Scientist: The target is a PqqA binding protein from Pseudomonadota: MNGPSLATTVVPRVGAGFRLQWEPAQDAHVLLYPEGMVKLNPSAGEIMKRCDGERSLGAIVNELETVFNAQGLHGDVEAFVRMAGQQRWLQWD

The starting binder is a nanobody: QLQLVESGGGLVQAGGSMRLSCAASRNIGMDTVGWHRQAPGKQRELVAKIFSGSTDYADSVKGRFTISRDNTKNTVYLQMNSLKVEDTAVYYCAAQDFLTNELYWGQGTQVTVSS

Modelled complex:
């Protein structure tokens, strides 16, 4: 059972110590940190590149529903943001 | 757990068309979904994949096969036109869970193209 849902008003940003970068050789976004690198799958990359400290979770979901031409993505995006927060890939106040 | 069920396979004459369906047990809109095939005595090979609106195809099927999705039905399709005897194989649907990166497979559906 997951904890309480994240408010749609939270504004996630890439966590301290990580840098998001597009890596042409891998055709993927990566998270760089001092000890290494995390290769992101395509959806993780699309979510992470919108976590700029300016867009709310609600806004990110709305954008992704447009990009994916899909509905009902809130649960999936929230699940990713929560996991990424636990990994310190993302943070929010 | 994600379950995938393929349907639509069968016997078809060379030059004909066939449409395969892959029904998923949950929303797969954020997942990469693909069709693979395995001919007798050969290794399983990627045929087509779709992520959001982006598609990619094996050279051997480009121009003849089309992958598409209907997210309201959690279903991915493979439209196969201008079928050749060498397209004969068991066709498998696969989806990569975007949260876990785990790859899930269906049980496969036989496609047999006769001359």
């Amino acid at each position: 059972m997951n904890g309480p849902s994240l408010a749609t008003t939270v504004v996630p940003r890439v966590g301290a110590g990580f840098r998001l970068q597009w890596e042409p050789a891998q055709d993927a976004h990566v998270l760089l940190y001092p000890e290494g690198m995390v290769k992101l799958n395509p959806s993780a990359g699309e979510i992470m590149k919108r976590c700029d400290g300016e867009r709310s979770l609600g806004a990110i979901v709305n954008e992704l529903e447009t990009v994916f031409n899909a509905q009902g993505l809130h649960g999936d995006v929230e699940a990713f943001v929560r996991m990424a927060g636990q990994q310190r890939w993302l943070q929010w106040d | 757990q994600l379950q995938l069920v393929e349907s639509g396979g069968g016997l078809v004459q060379a030059g004909g068309s066939m449409r395969l369906s892959c029904a998923a047990s949950r929303n797969i809109g954020m997942d990469t979904v693909g069709w693979h095939r395995q001919a007798p005595g050969k290794q399983r090979e990627l045929v087509a994949k779709i992520f959001s609106g982006s598609t990619d195809y094996a050279d051997s099927v480009k121009g003849r096969f089309t992958i598409s999705r209907d997210n309201t039905k959690n279903t991915v399709y493979l439209q196969m036109n201008s079928l050749k005897v060498e397209d004969t194989a068991v066709y498998y649907c696969a989806a990569q869970d975007f949260l876990t990166n785990e790859l899930y497979w269906g049980q496969g559906t036989q496609v047999t193209v006769s001359s």

Where do they meet?

Colleague: On a mostly helical patch of the target. Numbering each chain sequentially, with no antibody scheme, the target offers hydrophobic Ile47, Phe68, Leu73 and Phe80 beside polar Asn41 and Ser43, and all three binder CDR loops make contact. Every structure and effect on binding here comes from computation, not experiment. Each design builds on the best so far, the incumbent.

Scientist: Take binder Met30 to Phe with Ser52 to Leu. Met30, in CDR1, lies against target Ser43, Ile47, Phe68 and Leu73, its backbone hydrogen-bonding to Ser43. Ser52, in CDR2, hydrogen-bonds to the target's Val67 backbone and touches Phe68. Good or bad news for binding?

Colleague: Very bad news, as predicted. No reliable binding arrangement emerges. Bulkier side chains may fit poorly, and leucine lacks serine's hydroxyl, but either substitution could be responsible.

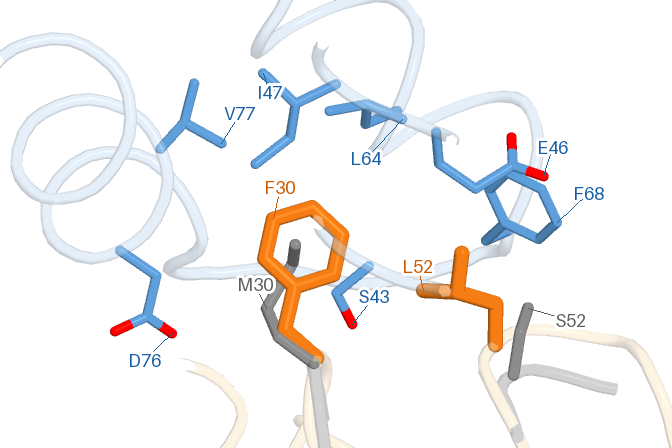
Met30 to Phe and Ser52 to Leu near target Ser43, Ile47 and Phe68, with old side chains gray, new ones orange and target residues blue. Here and below, any dashes link polar atoms that lie close in one sampled model; the text goes by what most predictions agree on, which may be fewer bonds.

Scientist: Binder Leu99, in CDR3, rests on target Ala79 and Phe80. How does Leu99 to Thr affect the favourability of binding?

Colleague: Predicted favourability falls sharply, and the binder's placement becomes uncertain. Threonine is probably too short and polar to cover that hydrophobic helix face.

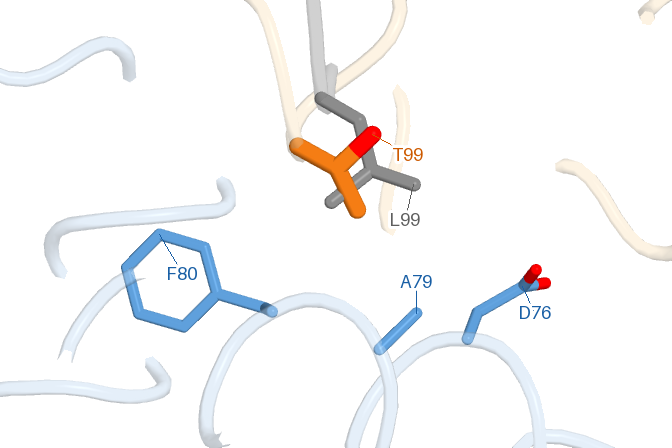
Leu99 to Thr beside target Asp76, Ala79 and Phe80.

Scientist: Now pair binder Met30 to Phe with Thr32 to Tyr. Met30 sits among the target's hydrophobic residues, while Thr32, also in CDR1, grazes target Pro42. Does this design keep, gain or lose binding?

Colleague: It is expected to lose binding. Its contacts are unresolved, so crowding by the added rings is only a guess.

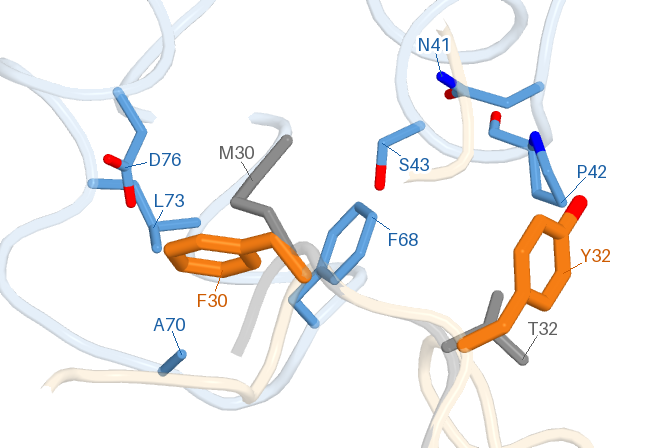
Met30 to Phe and Thr32 to Tyr, overlaid on the earlier design's pose, near target Pro42, Ser43 and Phe68.

Scientist: In the binder's CDR3, Phe98 contacts target Ser43, Asp76 and Phe80. Its backbone hydrogen-bonds to target Asn41, as does binder Asn101. Any benefit from Phe98 to Ala with Asn101 to Gln?

Colleague: None, the pair is a predicted liability, with no dependable structure. Alanine removes a broad packing surface and glutamine may overreach the hydrogen bond, though their effects can't be separated.

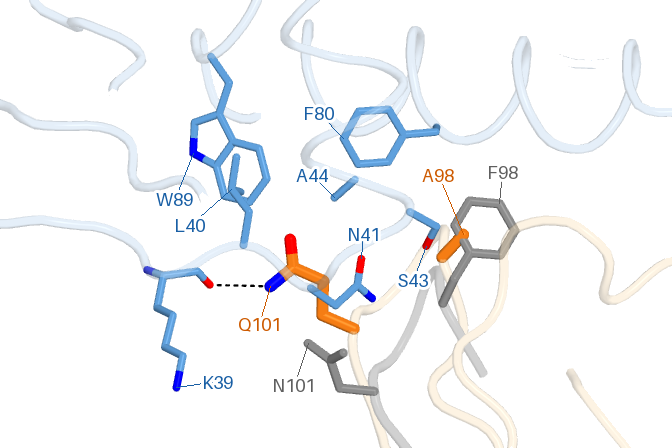
Phe98 to Ala and Asn101 to Gln near target Asn41, Ser43 and Phe80.

Scientist: Is binder Met30 to Tyr alone, replacing the side chain against target Ile47, Phe68 and Leu73, good or bad news?

Colleague: Bad news for predicted binding. The binder finds no clear position, which suggests a rigid ring with a polar tip suits this spot less than flexible methionine.

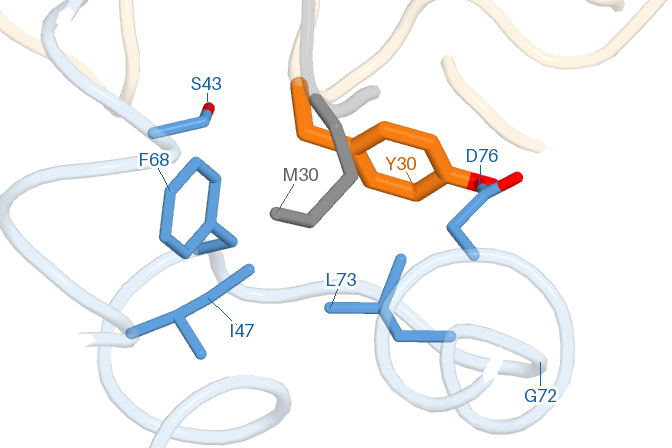
Met30 to Tyr, overlaid on the earlier design's pose, near target Ile47, Phe68 and Leu73.

Scientist: Binder Ser52 holds that hydrogen bond to the target's Val67 backbone. How does favourability respond to Ser52 to Gly?

Colleague: It goes down in the prediction, leaving the geometry uncertain. Glycine has no hydroxyl to offer and may also loosen the loop.

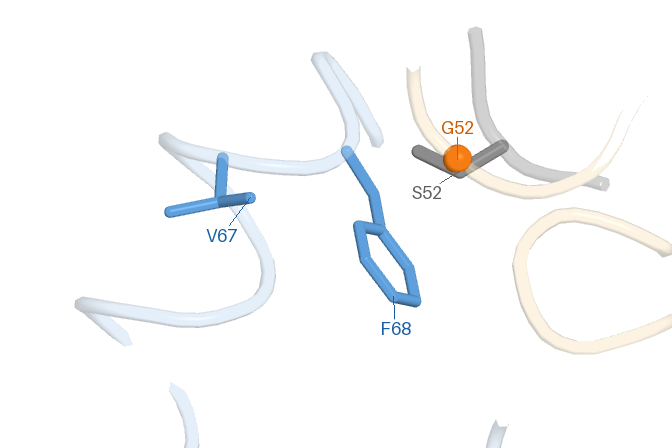
Ser52 to Gly beside target Val67 and Phe68.

Scientist: Binder Phe51, in CDR2, leans on target Pro42, Ser43 and Phe68, and binder Asn101 bonds to target Asn41. With Phe51 to Ile and Asn101 to Phe, is binding kept, gained or lost?

Colleague: A large loss is expected, with no trustworthy contacts to inspect. Isoleucine may cover less than a flat ring, and phenylalanine's side chain can't replace asparagine's hydrogen bond. Either could matter.

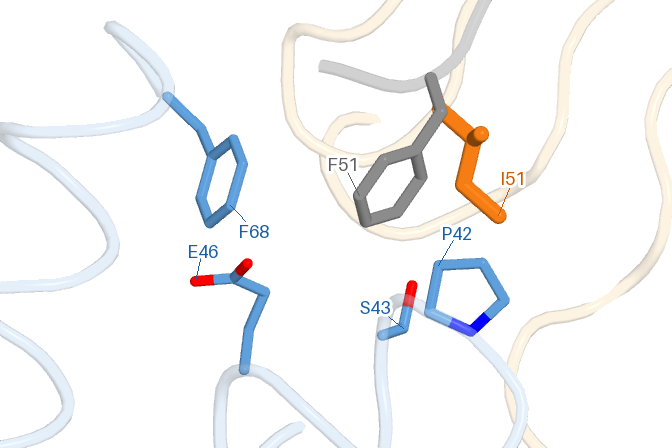
Phe51 to Ile near target Pro42, Ser43 and Phe68.

Scientist: Any benefit from binder Thr32 to Leu with Leu99 to Glu? The threonine brushes target Pro42, and Leu99 covers target Ala79 and Phe80.

Colleague: None, it's a severe predicted liability, and no convincing complex forms. Glutamate would put a charge on a hydrophobic patch near target Asp76, a plausible cause, though position 32 may contribute.

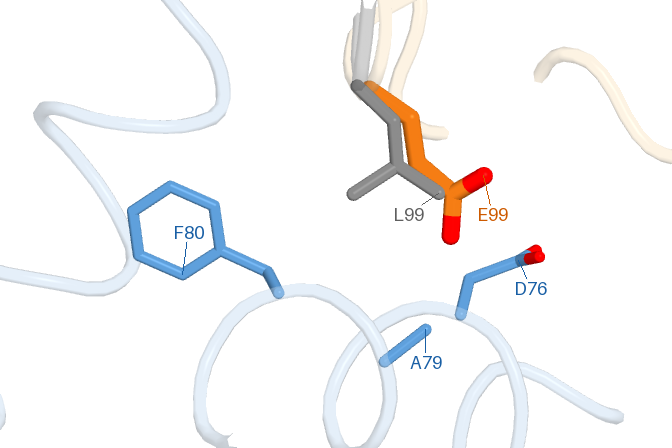
Leu99 to Glu beside target Asp76, Ala79 and Phe80.

Scientist: Binder Gly53 in CDR2 and Gln96 in CDR3 make no consistent target contact. Is Gly53 to Thr with Gln96 to Glu good or bad news?

Colleague: Very good news for predicted binding, and this design becomes the incumbent. Thr53 just reaches target Val67 and Asn69, while Glu96 still has no lasting contact. Such light touches don't explain so large a gain. Loop stiffening or altered charge might, but neither substitution is isolated.

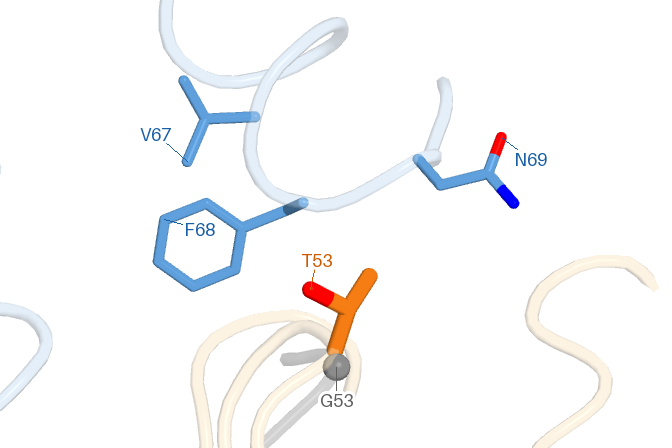
Gly53 to Thr near target Val67, Phe68 and Asn69.

Scientist: On that incumbent, how do binder Thr32 to Met and Ser52 to Val affect favourability? The old residues skim target Pro42 and bond to the target's Val67 backbone, respectively.

Colleague: Computed favourability drops steeply, and the binder can't be placed with confidence. Valine lacks the hydroxyl, as glycine and leucine do, which may explain it, although the longer residue at 32 could also interfere.

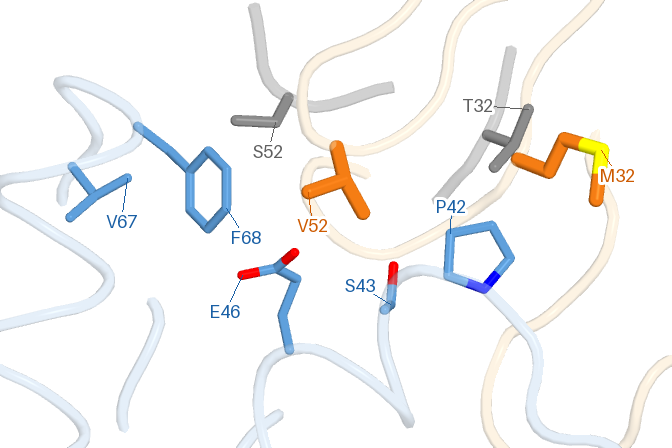
Ser52 to Val and Thr32 to Met near target Pro42, Val67 and Phe68.

Scientist: Binder Gly29, in CDR1, lightly touches target Phe68. Does Gly29 to Ala keep, gain or lose binding?

Colleague: It is expected to gain, so Ala29 joins the incumbent. It grazes target Ala70 and Leu73 as well as Phe68, so the methyl group probably extends the hydrophobic contact.

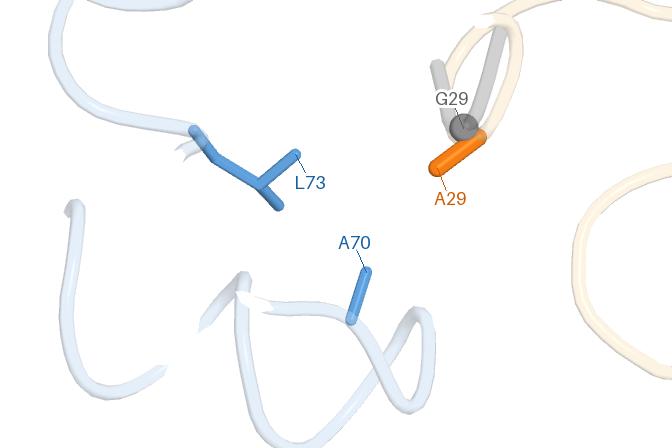
Gly29 to Ala beside target Ala70 and Leu73.

Scientist: With binder Ala29 making those light contacts and Leu99 on target Ala79 and Phe80, any benefit from Ala29 to Met plus Leu99 to Ile?

Colleague: No predicted benefit or harm to speak of, so the incumbent stays. Met29 settles against target Leu73, and Ile99 keeps leucine's partners and adds target Met83. Target Asp76 gains a hydrogen bond from binder Asn27 and contact with binder Met30. However, binder Asn71 loses its contact with target Ala70 and its hydrogen bonds to the target backbone at Phe68 and Asn69. The gains and losses may cancel.

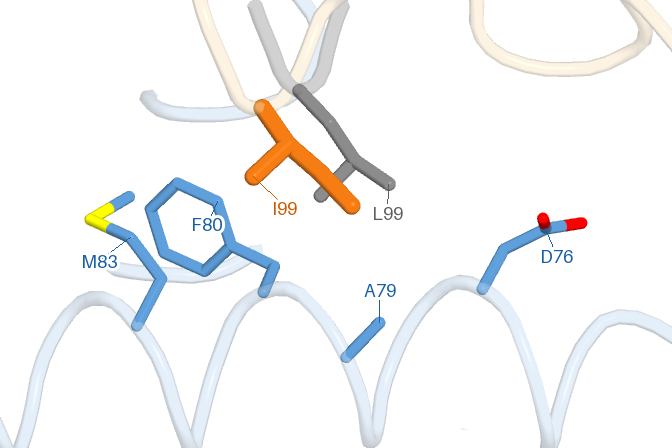
Leu99 to Ile beside target Ala79, Phe80 and Met83.

Scientist: In the incumbent, Met30 reaches target Val77 besides its original partners, and Ser52 still bonds to target Val67. Is Met30 to Asp with Ser52 to Ile good or bad news?

Colleague: Very bad news in the prediction. The binder docks differently: Asp30 hydrogen-bonds to target Asn41, Ser43 and the Ala44 backbone, while Ile52 moves onto target Ala79 and Met83. Aspartate probably suits the hydrophobic site poorly, though losing serine may matter too.

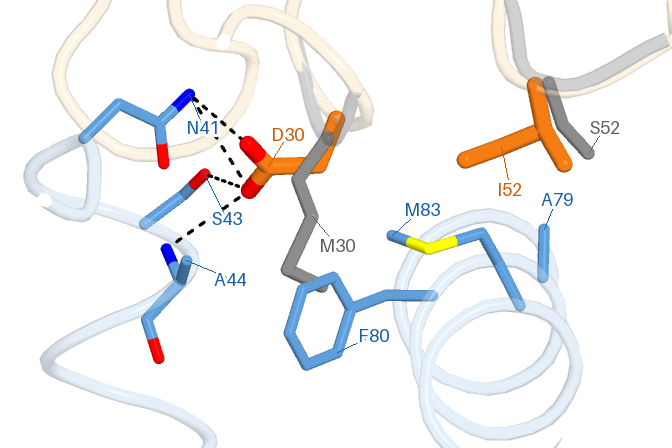
Met30 to Asp and Ser52 to Ile, with the old binder overlaid on the new pose, near target Asn41, Ser43, Ala79 and Met83.

Scientist: Binder Ala29 skims target Phe68, Ala70 and Leu73, and binder Phe51 lies on target Pro42, Ser43 and Phe68. What do Ala29 to Ile and Phe51 to His do to favourability?

Colleague: It is predicted to rise, and both enter the incumbent. Ile29 packs against the residues alanine only skims. His51 stays on target Pro42 and Phe68 and hydrogen-bonds to Ser43's side chain and backbone. Binder Leu99 also reaches target Met83, while binder Asn71 loses its hold on target Phe68, Asn69 and Ala70. Fuller packing, a ring with polar atoms, or both may account for the gain.

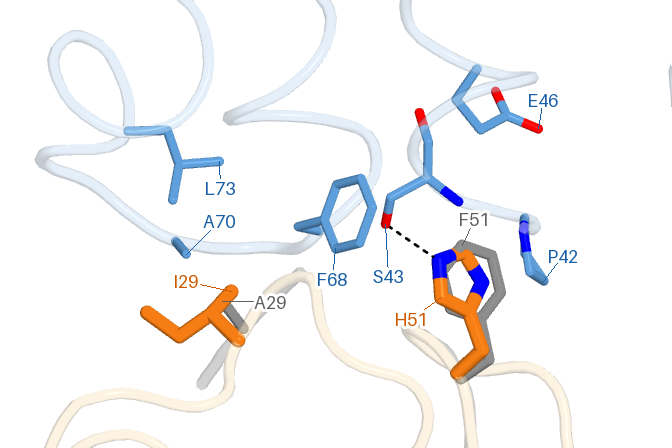
Phe51 to His and Ala29 to Ile near target Pro42, Ser43, Phe68 and Leu73.

Scientist: Binder Met30 still contacts target Ser43, Ile47, Phe68, Leu73 and Val77. Does Met30 to Ser keep, gain or lose binding?

Colleague: It is expected to lose a great deal. The binder shifts, leaving Ser30 in faint contact with target Asn41, Ser43, Ala44 and Phe80. This lone substitution suggests that methionine's long nonpolar side chain anchors the original orientation.

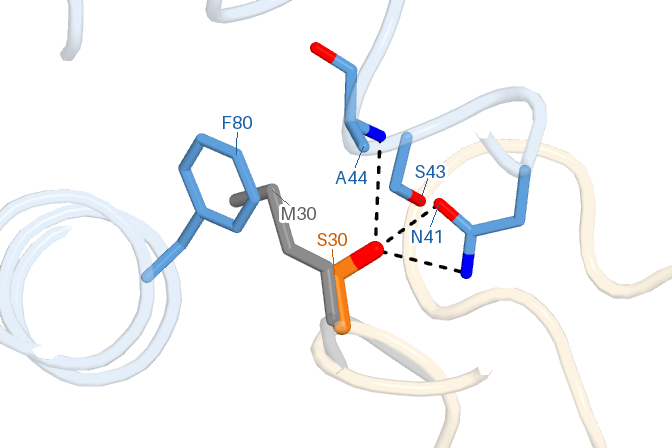
Met30 to Ser, with the old binder overlaid on the new pose, near target Asn41, Ser43, Ala44 and Phe80.

Scientist: Any benefit from binder Met30 to Phe with Ser52 to Ile, replacing that same methionine and the serine bonded to target Val67?

Colleague: None, it's a major predicted liability. Phe30 keeps most of methionine's contacts but trades target Phe68 for Asp76. Ile52 touches target Phe68 without the Val67 bond. Binder Thr53 picks up target Glu46, but binder Ile29, His51 and Leu99 lose target Ala70, Phe68 and Met83, respectively. The missing bond and added bulk may together unsettle the fit.

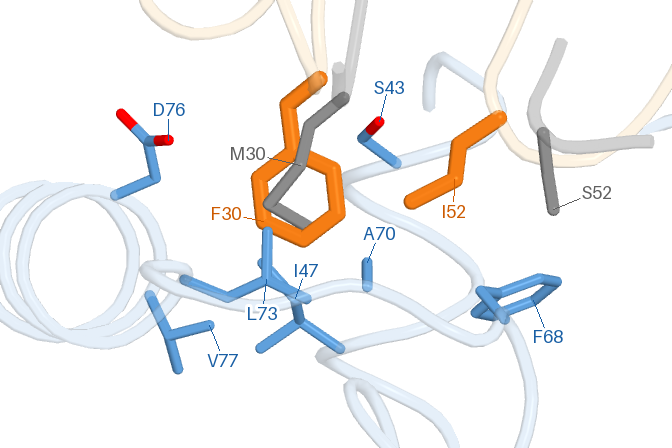
Met30 to Phe and Ser52 to Ile near target Ser43, Ile47, Phe68 and Asp76.

Scientist: Which design is best overall?

Colleague: The one carrying Gly29 to Ile, Phe51 to His, Gly53 to Thr and Gln96 to Glu. Its interface is confidently modelled, and its predicted binding is far better than the start's: QLQLVESGGGLVQAGGSMRLSCAASRNIIMDTVGWHRQAPGKQRELVAKIHSTSTDYADSVKGRFTISRDNTKNTVYLQMNSLKVEDTAVYYCAAEDFLTNELYWGQGTQVTVSS

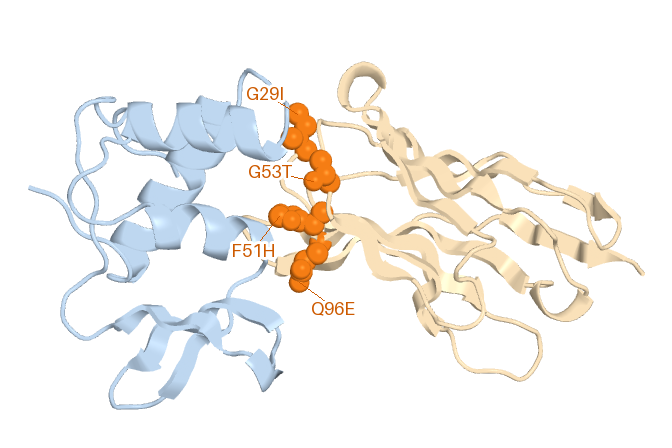
The final complex, with the target pale blue, the binder pale orange and side chains that differ from the start as orange spheres.

Scientist: So what does this target want from a binder?

Colleague: The predictions favor hydrophobic packing bordered by hydrogen bonds. On the binder, that means flexible methionine at 30 against target Ile47, Phe68, Leu73 and Val77, with a nonpolar neighbour such as isoleucine at 29. Position 99 prefers leucine, or perhaps isoleucine, over target Ala79 and Phe80, and position 52 prefers serine's small hydroxyl at the target's Val67 backbone.

Paired substitutions give less direct support for binder His51 beside target Ser43, binder Phe98 on target Phe80 and binder Asn101 at target Asn41. Binder Thr53 and Glu96 are favored together, for unclear reasons.

The predictions argue against aromatic, charged or small polar residues at binder position 30, polar or charged ones at 99, and removing the hydroxyl at 52. Larger residues at 32 appear only in poorer designs, though never on their own.